The target is a LuxR family transcriptional regulator.

Target sequence: MIRVVLADDEQLTRQAVASLLGLESDLEVVADVDDGAKALMAIAEHKPDVVVLDVEMPAMDGLRVLEMIDTRAIMLTRHARPGVLRQALSLGAKGFLAKTAPAALLADVIRRVHAGMRYVDPEFAAEALAENPCPLTERELEVLRMVDDSRTAPDIAKALNLSAGTVRNYVSSAMTKLGARSRAQAARMARDNGWI

Starting minibinder: GTRRFRIGKYNVTVTEVSQEEYDRALERMWDALDDPDSDLSVEEHYRYQFVEDEGRYYIRYIEE

Folding the sequences together gives this model.
């Protein structure tokens, strides 16, 4: 029995994936959670064999979770940005798939990763070679596009239908990924690189 | 309440706070992110996570 923790902030997707993986006789989803910090708690509690992480989650994204764990990890994403795959691989990810991948493929990748193999969806492999890859997620880019001298976290949150805490967490994550010392510098760096 | 756990080399502290405490901390952190000379380093601000879950408010601190 391969024990799996699943982290994905999209409730319908999370429930569907957990249900479909549960049909596999050799897999057990021991916890499913909707943010990265809950993922860390579930991993500590359940000690799964494999964790399946959505890249984009509120509070703490999947790359931050990946950095903090030794558990074999499979990353899921809707959009592979140049550099996100490269970061995931450098942080030790064993699998990288599109969220649109069939559940049967995800189940097979879980088995391969549990056996010590790696898997990268061919759709994303070419992007790992991109020159000047963007290290930011799509949600981080959305938030940085709105950063200016006058907007508060609640202002941006309202415009994007996010919580203010999530907006702040995304800006902080983007600043760290870029080595920026302020939110204005992070936004400027992203514009200078053509990412926003 | 406060909960602590360890994962890998990291210590995680999760503190439930009132909405008022959460909002004040969030505003202070947002303002600090606009100031490159703030006492908060790039890494220190990243150690904090602001979480709302089912009407409850948490600040998580991740270190080392």
């Amino acid at each position: 029995m391969i024990r799996v923790v699943l982290a994905d902030d999209e409730q319908l997707t999370r429930q569907a994936v957990a249900s479909l993986l549960g049909l596999e006789s050799d897999l057990e989803v021991v916890a499913d959670v909707d943010d990265g910090a809950k993922a860390l708690m579930a991993i500590a509690e359940h000690k799964p064999d494999v964790v399946v992480l959505d890249v984009e989650m509120p509070a703490m994204d999947g790359l931050r979770v990946l950095e903090m764990i030794d558990t074999r990890a499979i990353m899921l994403t809707r959009h592979a940005r140049p550099g996100v795959l490269r970061q995931a691989l450098s942080l030790g990810a064993k699998g990288f798939l599109a969220k649109t991948a069939p559940a049967a493929l995800l189940a097979d990748v879980i088995r391969r990763v549990h056996a010590g193999m790696r898997y990268v969806d061919p759709e994303f492999a070419a992007e790992a070679l991109a020159e000047n890859p963007c290290p930011l997620t799509e949600r981080e880019l959305e938030v940085l596009r709105m950063v200016d001298d006058s907007r508060t976290a609640p202002d941006i949150a309202k415009a994007l239908n996010l919580s203010a805490g999530t907006v702040r967490n995304y800006v902080s994550s983007a600043m760290t990924k870029l080595g920026a010392r302020s939110r204005a510098q992070a936004a400027r760096m992203a514009r200078d690189n053509g990412w926003i | 309440g406060t909960r602590r756990f360890r994962i890998g080399k990291y210590n995680v502290t999760v503190t439930e706070v009132s909405q008022e405490e959460y909002d004040r901390a969030l505003e202070r952190m947002w303002d600090a992110l606009d100031d490159p000379d703030s006492d908060l380093s790039v890494e220190e601000h990243y150690r904090y996570q602001f979480v709302e879950d089912e009407g409850r408010y948490y600040i998580r601190y991740i270190e080392e």

All structures and binding outcomes here were computed, not measured.

## Step 1: L26N and E52D

As I read the prediction, L26N with E52D was a large loss for binding. In the binder's first helix, Leu26 had rested against target Ala164, Gly165 and Arg168, while binder Glu52, in strand 3, only grazed target Ser163. The variant could not be placed reliably. Making a nonpolar contact polar seemed the likelier cause, though neither substitution was tested alone.

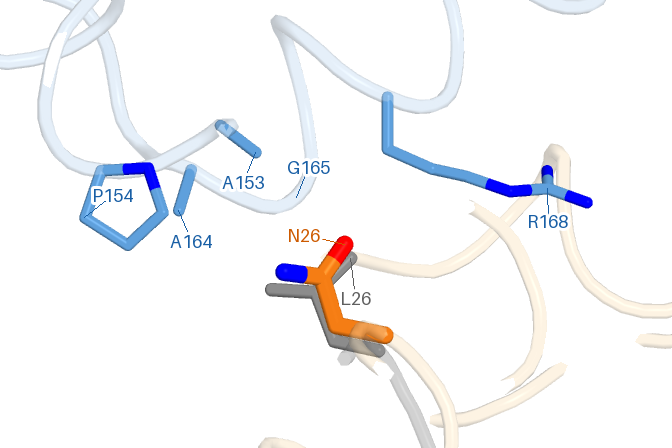
L26N overlaid on the earlier pose, with the old side chain gray, the new one orange, and target residues including Ala164, Gly165 and Arg168 blue. Each close-up shows one of several predicted models, with close polar atoms joined by dashes; some don't hold up in repeat predictions, and the text doesn't count them.

## Step 2: L26M and D53W

Following L26M and D53W, the design was predicted to bind far less tightly, and its position on the target became uncertain. Methionine kept binder position 26 nonpolar but changed its shape, while tryptophan removed the charge that had paired Asp53, in strand 3, with target Lys38. Either could have mattered.

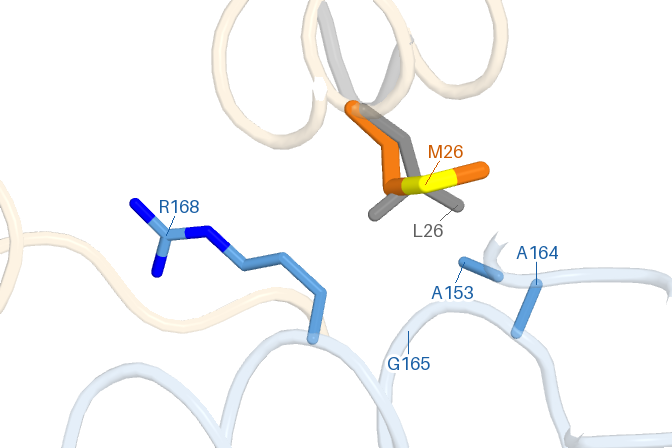
L26M beside target Ala153, Ala164, Gly165 and Arg168.

## Step 3: Y22L, D35W and P36Y

For Y22L, D35W and P36Y, the computed verdict was strongly unfavorable. Binder Tyr22 and Asp35 had hardly reached the target, while the loop's Pro36 lay against target Arg181. Two bulky rings may have disturbed that loop, but no dependable structure emerged to confirm this. The starting design remained the running best.

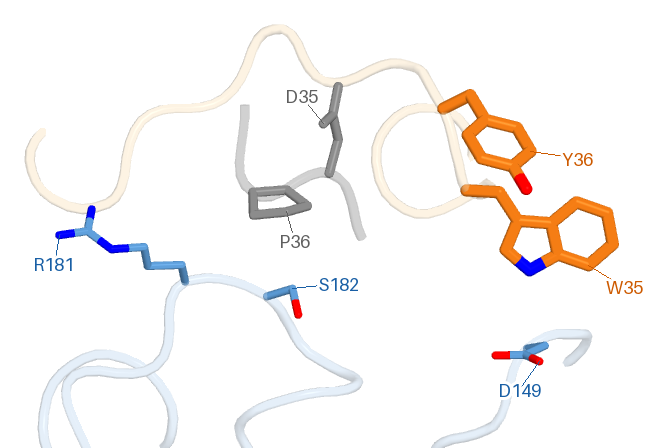
P36Y and D35W overlaid on the earlier pose, near target Asp149, Arg181 and Ser182.

## Step 4: D34G and Y46H

The D34G, Y46H variant looked like a better binder than the running best in the model. Binder Gly34 gave up the aspartate's salt bridge to target Arg183. In helix 2, His46 kept the tyrosine's packing against target Ser173 and Thr176, but not against Arg64. These contacts did not readily explain the gain. Both substitutions were carried forward.

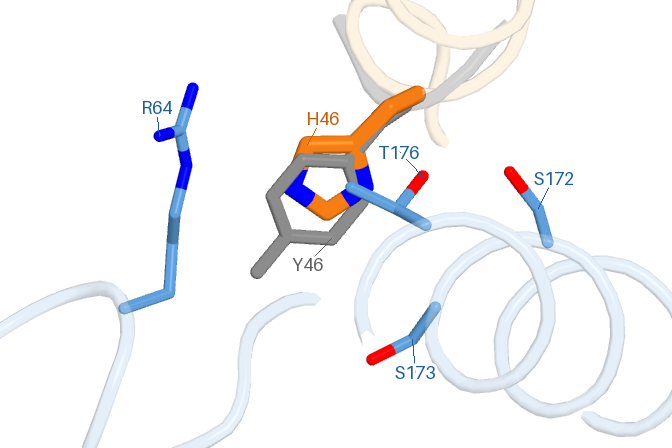
Y46H among target Arg64, Ser172, Ser173 and Thr176.

## Step 5: Y10F and R60W

Y10F and R60W against this target: predicted favorable. In strand 4, the binder exchanged Arg60's salt bridge to target Asp35 for a ring spread across target Ala37, Leu40, Met41 and Met60. Binder Phe10, in strand 2, stayed on target Met68. Covering the hydrophobic patch plausibly outweighed the lost charge pair, although the substitutions were not separated. Both were kept.

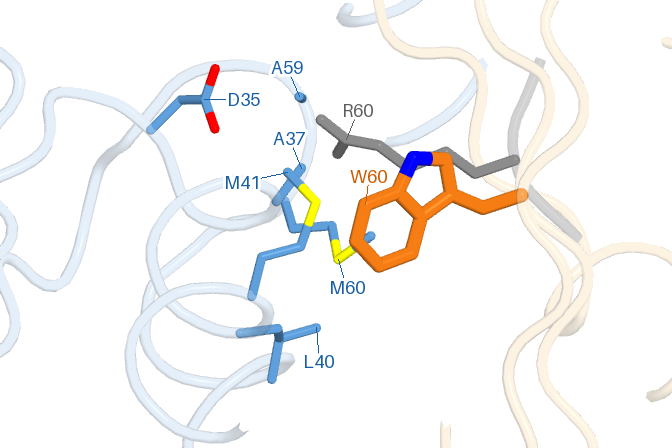
R60W with target Asp35, Ala37, Leu40, Met41 and Met60.

## Step 6: W30Q and P36Q

The way I see it, W30Q with P36Q was a large predicted loss. In helix 1, binder Trp30 had nestled among target Thr152, Ala153, Ile156, Val167, Arg168, Val171 and Arg183, hydrogen-bonding to the backbone of Arg151. Glutamine retained only Ala153, probably leaving the pocket underfilled. Binder Gln36 also lost the proline's contact with target Ser182.

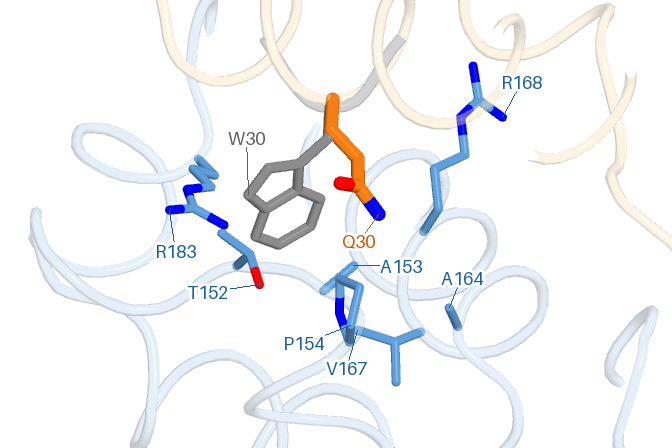
W30Q among target Thr152, Ala153, Val167, Arg168 and Arg183.

## Step 7: W30T and G34F

After W30T and G34F, the design was expected to bind less tightly. Binder Thr30 merely brushed the tryptophan's pocket, and Leu33 lost its backbone hydrogen bond to target Arg183. The new Phe34 reached target Val171 and Arg183, perhaps compensating in part for the missing ring.

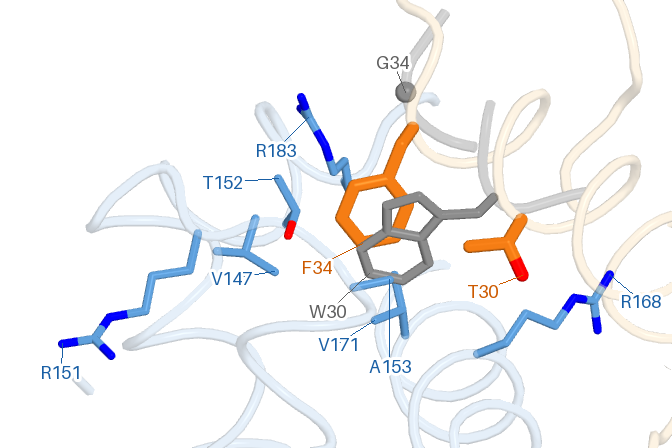
W30T and G34F near target Ala153, Arg168, Val171 and Arg183.

## Step 8: L33A, H45Q and Q49T

On L33A, H45Q and Q49T, the modelled verdict was favorable. Each new residue preserved its predecessor's contacts: Ala33 with target Met175 and the Arg183 backbone, Gln45 through its own backbone with target Arg168, and Thr49 with target Met60. Meanwhile, binder His46 shifted its hydrogen bonding from target Arg64 to Ser172. Less bulk may have let the helices settle better, though no single substitution could be credited. All three joined the running best.

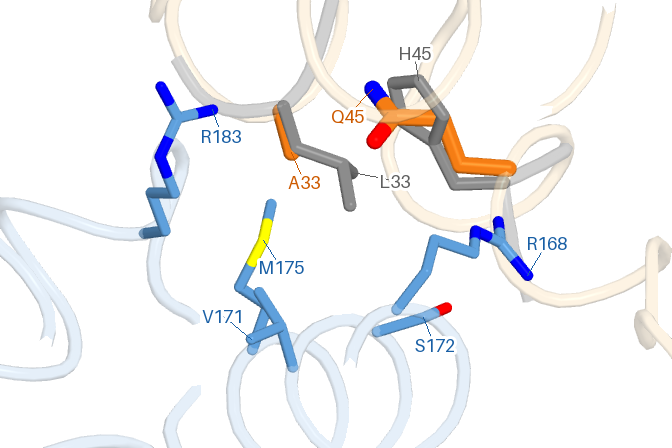
L33A and H45Q beside target Arg168, Ser172, Met175 and Arg183.

## Step 9: A33W and Q45A

The A33W, Q45A variant looked far worse than the running best in predicted binding. Binder Ala45 kept the backbone bond to target Arg168, and Trp33 added packing against target Arg168, Val171, Ser172 and Arg183. However, binder Asp37 lost its salt bridge to target Arg181. Extra contacts can signal crowding, and the ring may have wedged the surfaces out of alignment.

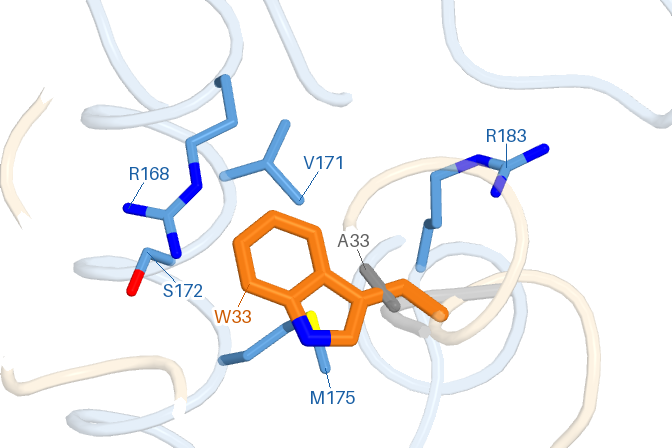
A33W among target Arg168, Val171, Ser172, Met175 and Arg183.

## Step 10: W30Y, H46T and I62W

W30Y, H46T and I62W against this target: strongly unfavorable, as computed. These disturbed the binder's Trp30 anchor, His46's hold on target Ser172, Ser173 and Thr176, and Ile62's contact with target Met68. With no trustworthy complex to inspect, their contributions could not be untangled.

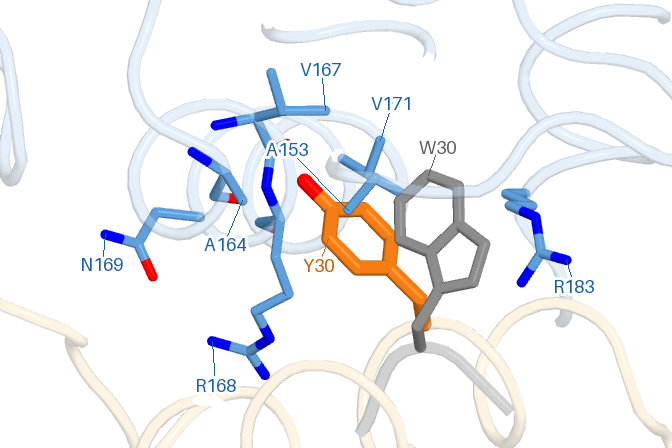
W30Y overlaid on the earlier pose, near target Ala153, Val167, Arg168 and Val171.

## Step 11: L26F and D35K

To my eye, L26F with D35K was a loss for modelled binding. Binder Lys35 stayed peripheral, while Phe26 extended to target Ala153, part of the tryptophan pocket. Binder Trp30 lost its hydrogen bond to target Arg151 and its packing against Thr152 and Ile156, suggesting that the larger neighbor had nudged it aside.

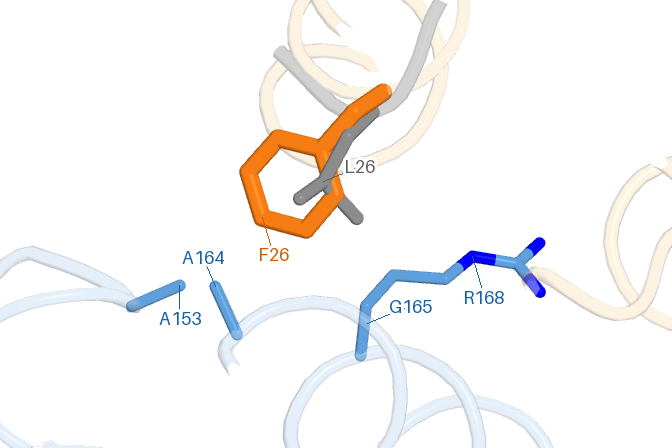
L26F beside target Ala153, Ala164, Gly165 and Arg168.

## Step 12: F5Y and H46R

Following F5Y and H46R, the design was predicted to bind about as tightly as the running best. In strand 1, binder Tyr5 kept target Met41 but lost Ala44, and binder Ile7 slipped off target Ile43 and Ile69. Binder Arg46 lay along target Ser172, Ser173, Thr176 and the like-charged Arg64. Its broader packing may have offset those costs. Neither substitution was kept.

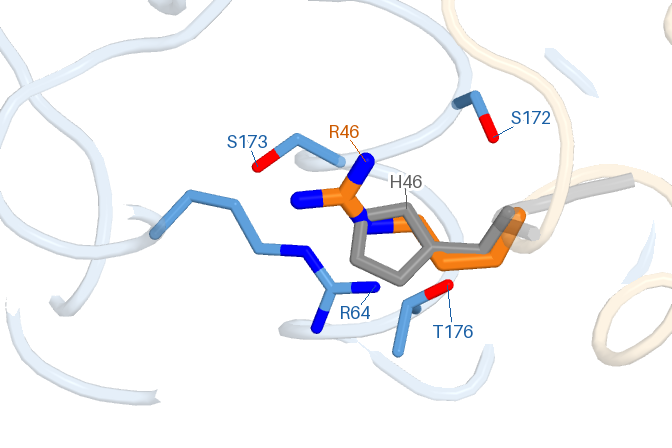
H46R with target Arg64, Ser172, Ser173 and Thr176.

## Step 13: W30Y and D53E

For W30Y with D53E, the predicted verdict was strongly unfavorable. Binder Tyr30 missed target Ile156, Val167 and Val171 and the hydrogen bond to Arg151, suggesting that a single ring could not replace tryptophan's fused pair. Binder Glu53 still touched target Lys38 but formed no salt bridge, another possible cost.

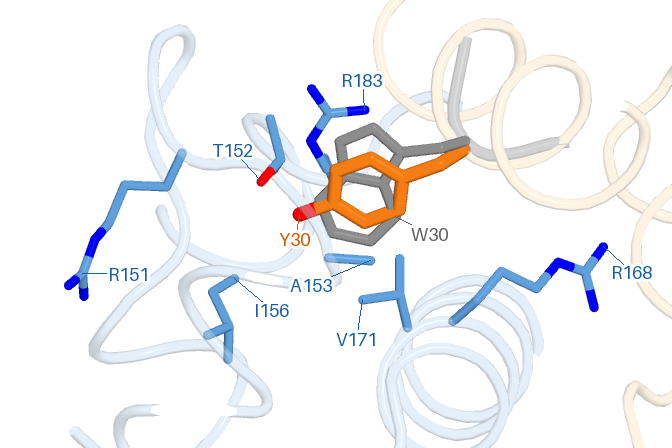
W30Y among target Arg151, Thr152, Ala153, Ile156 and Val171.

## Step 14: W30Y and H46T

The W30Y, H46T variant looked like a much worse binder in the model, with no credible bound arrangement. The loss in step 10 therefore had not required I62W. Shrinking both the binder's pocket residue and its contact with target Ser172 and Thr176 probably loosened both helices' grip.

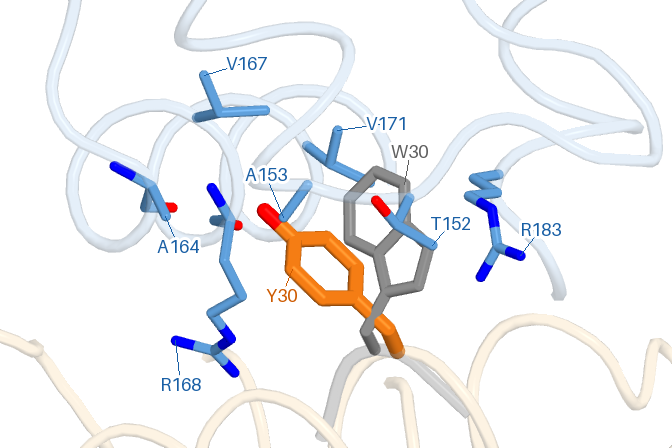
W30Y overlaid on the earlier pose, near target Thr152, Ala153, Val167 and Arg183.

## Step 15: A33L, H46N and T49Q

A33L, H46N and T49Q against this target: predicted unfavorable. Binder Leu33 added contacts with target Val171 and Ser172, and binder Gln49 reached target Asn169. Binder Asn46 traded the histidine's packing on target Ser173 and Thr176 for hydrogen bonds. The richer contacts did not explain the decline, though renewed bulk at position 33 was one candidate.

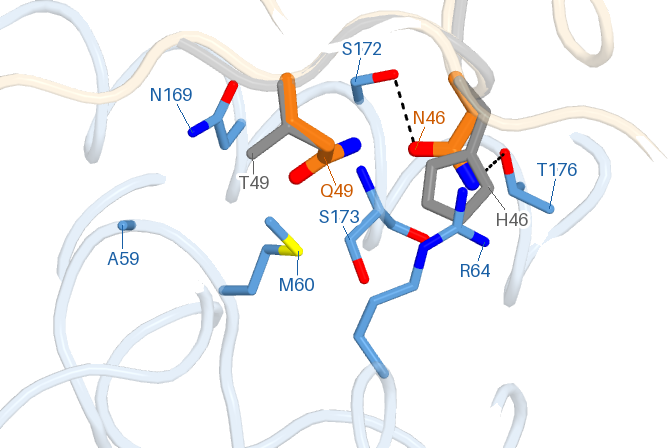
H46N and T49Q near target Met60, Arg64, Asn169, Ser172 and Thr176.

## Step 16: A33L and G34D

As I read it, restoring two starting residues with A33L and G34D was a large computed loss. Binder Asp34 regained its salt bridge to target Arg183, and Leu33 packed more widely. Yet the adjoining binder loop lost Pro36's contact with target Ser182 and Asp37's salt bridge to target Arg181. Small residues here may have helped that loop approach.

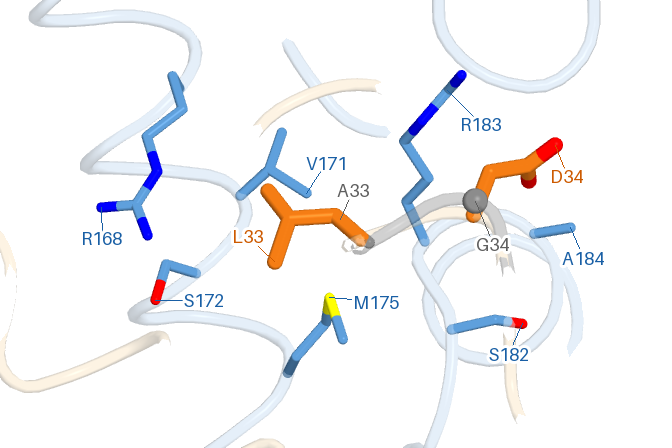
A33L and G34D beside target Val171, Met175, Ser182 and Arg183.

## Step 17: F10N and A33F

Following F10N and A33F, the design was expected to bind far less tightly. Binder Asn10 kept target Met68 but lost Glu67. Binder Phe33 pressed against the same target residues as Trp33 had, again consistent with crowding, although the missing ring at position 10 could also have contributed.

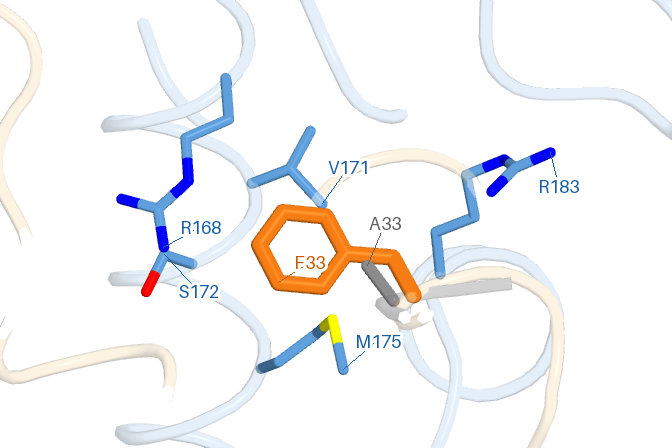
A33F among target Arg168, Val171, Ser172, Met175 and Arg183.

## The final design and what the target wants

The best design came from step 8 and carried Y10F, L33A, D34G, H45Q, Y46H, Q49T and R60W. Its predicted binding was far better than the starting design's, with a confidently modelled interface.

Final sequence: GTRRFRIGKFNVTVTEVSQEEYDRALERMWDAAGDPDSDLSVEEQHRYTFVEDEGRYYIWYIEE

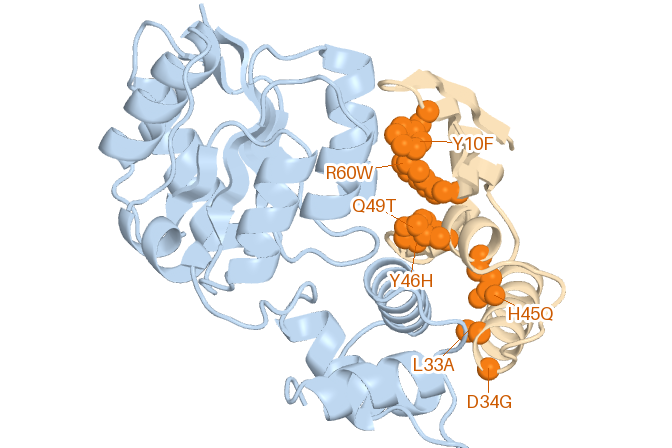
The final complex, with the target pale blue, the binder pale orange and side chains that differ from the start as orange spheres.

Because substitutions always came in groups, preferences at individual positions remained inferences. The predictions favored tryptophan at binder position 30, filling the pocket around target Ile156, Val167 and Val171, with leucine beside it at 26. They favored small residues at 33 and 34, near target Met175 and Arg183, and histidine at 46, where arginine also appeared tolerable.

On the binder's sheet, they favored hydrophobic side chains, with Phe5, Ile7, Phe10, Trp60 and Ile62 covering the surface around target Leu40, Met41, Met60 and Met68. Binder Asp37 and Asp53 supplied charge partners for target Arg181 and Lys38.

The predictions argued against replacing binder Trp30 or Leu26, enlarging Ala33, or disturbing Pro36 and Asp53. Added contacts were a poor bargain when they came with a loosened tryptophan anchor or neighboring loop.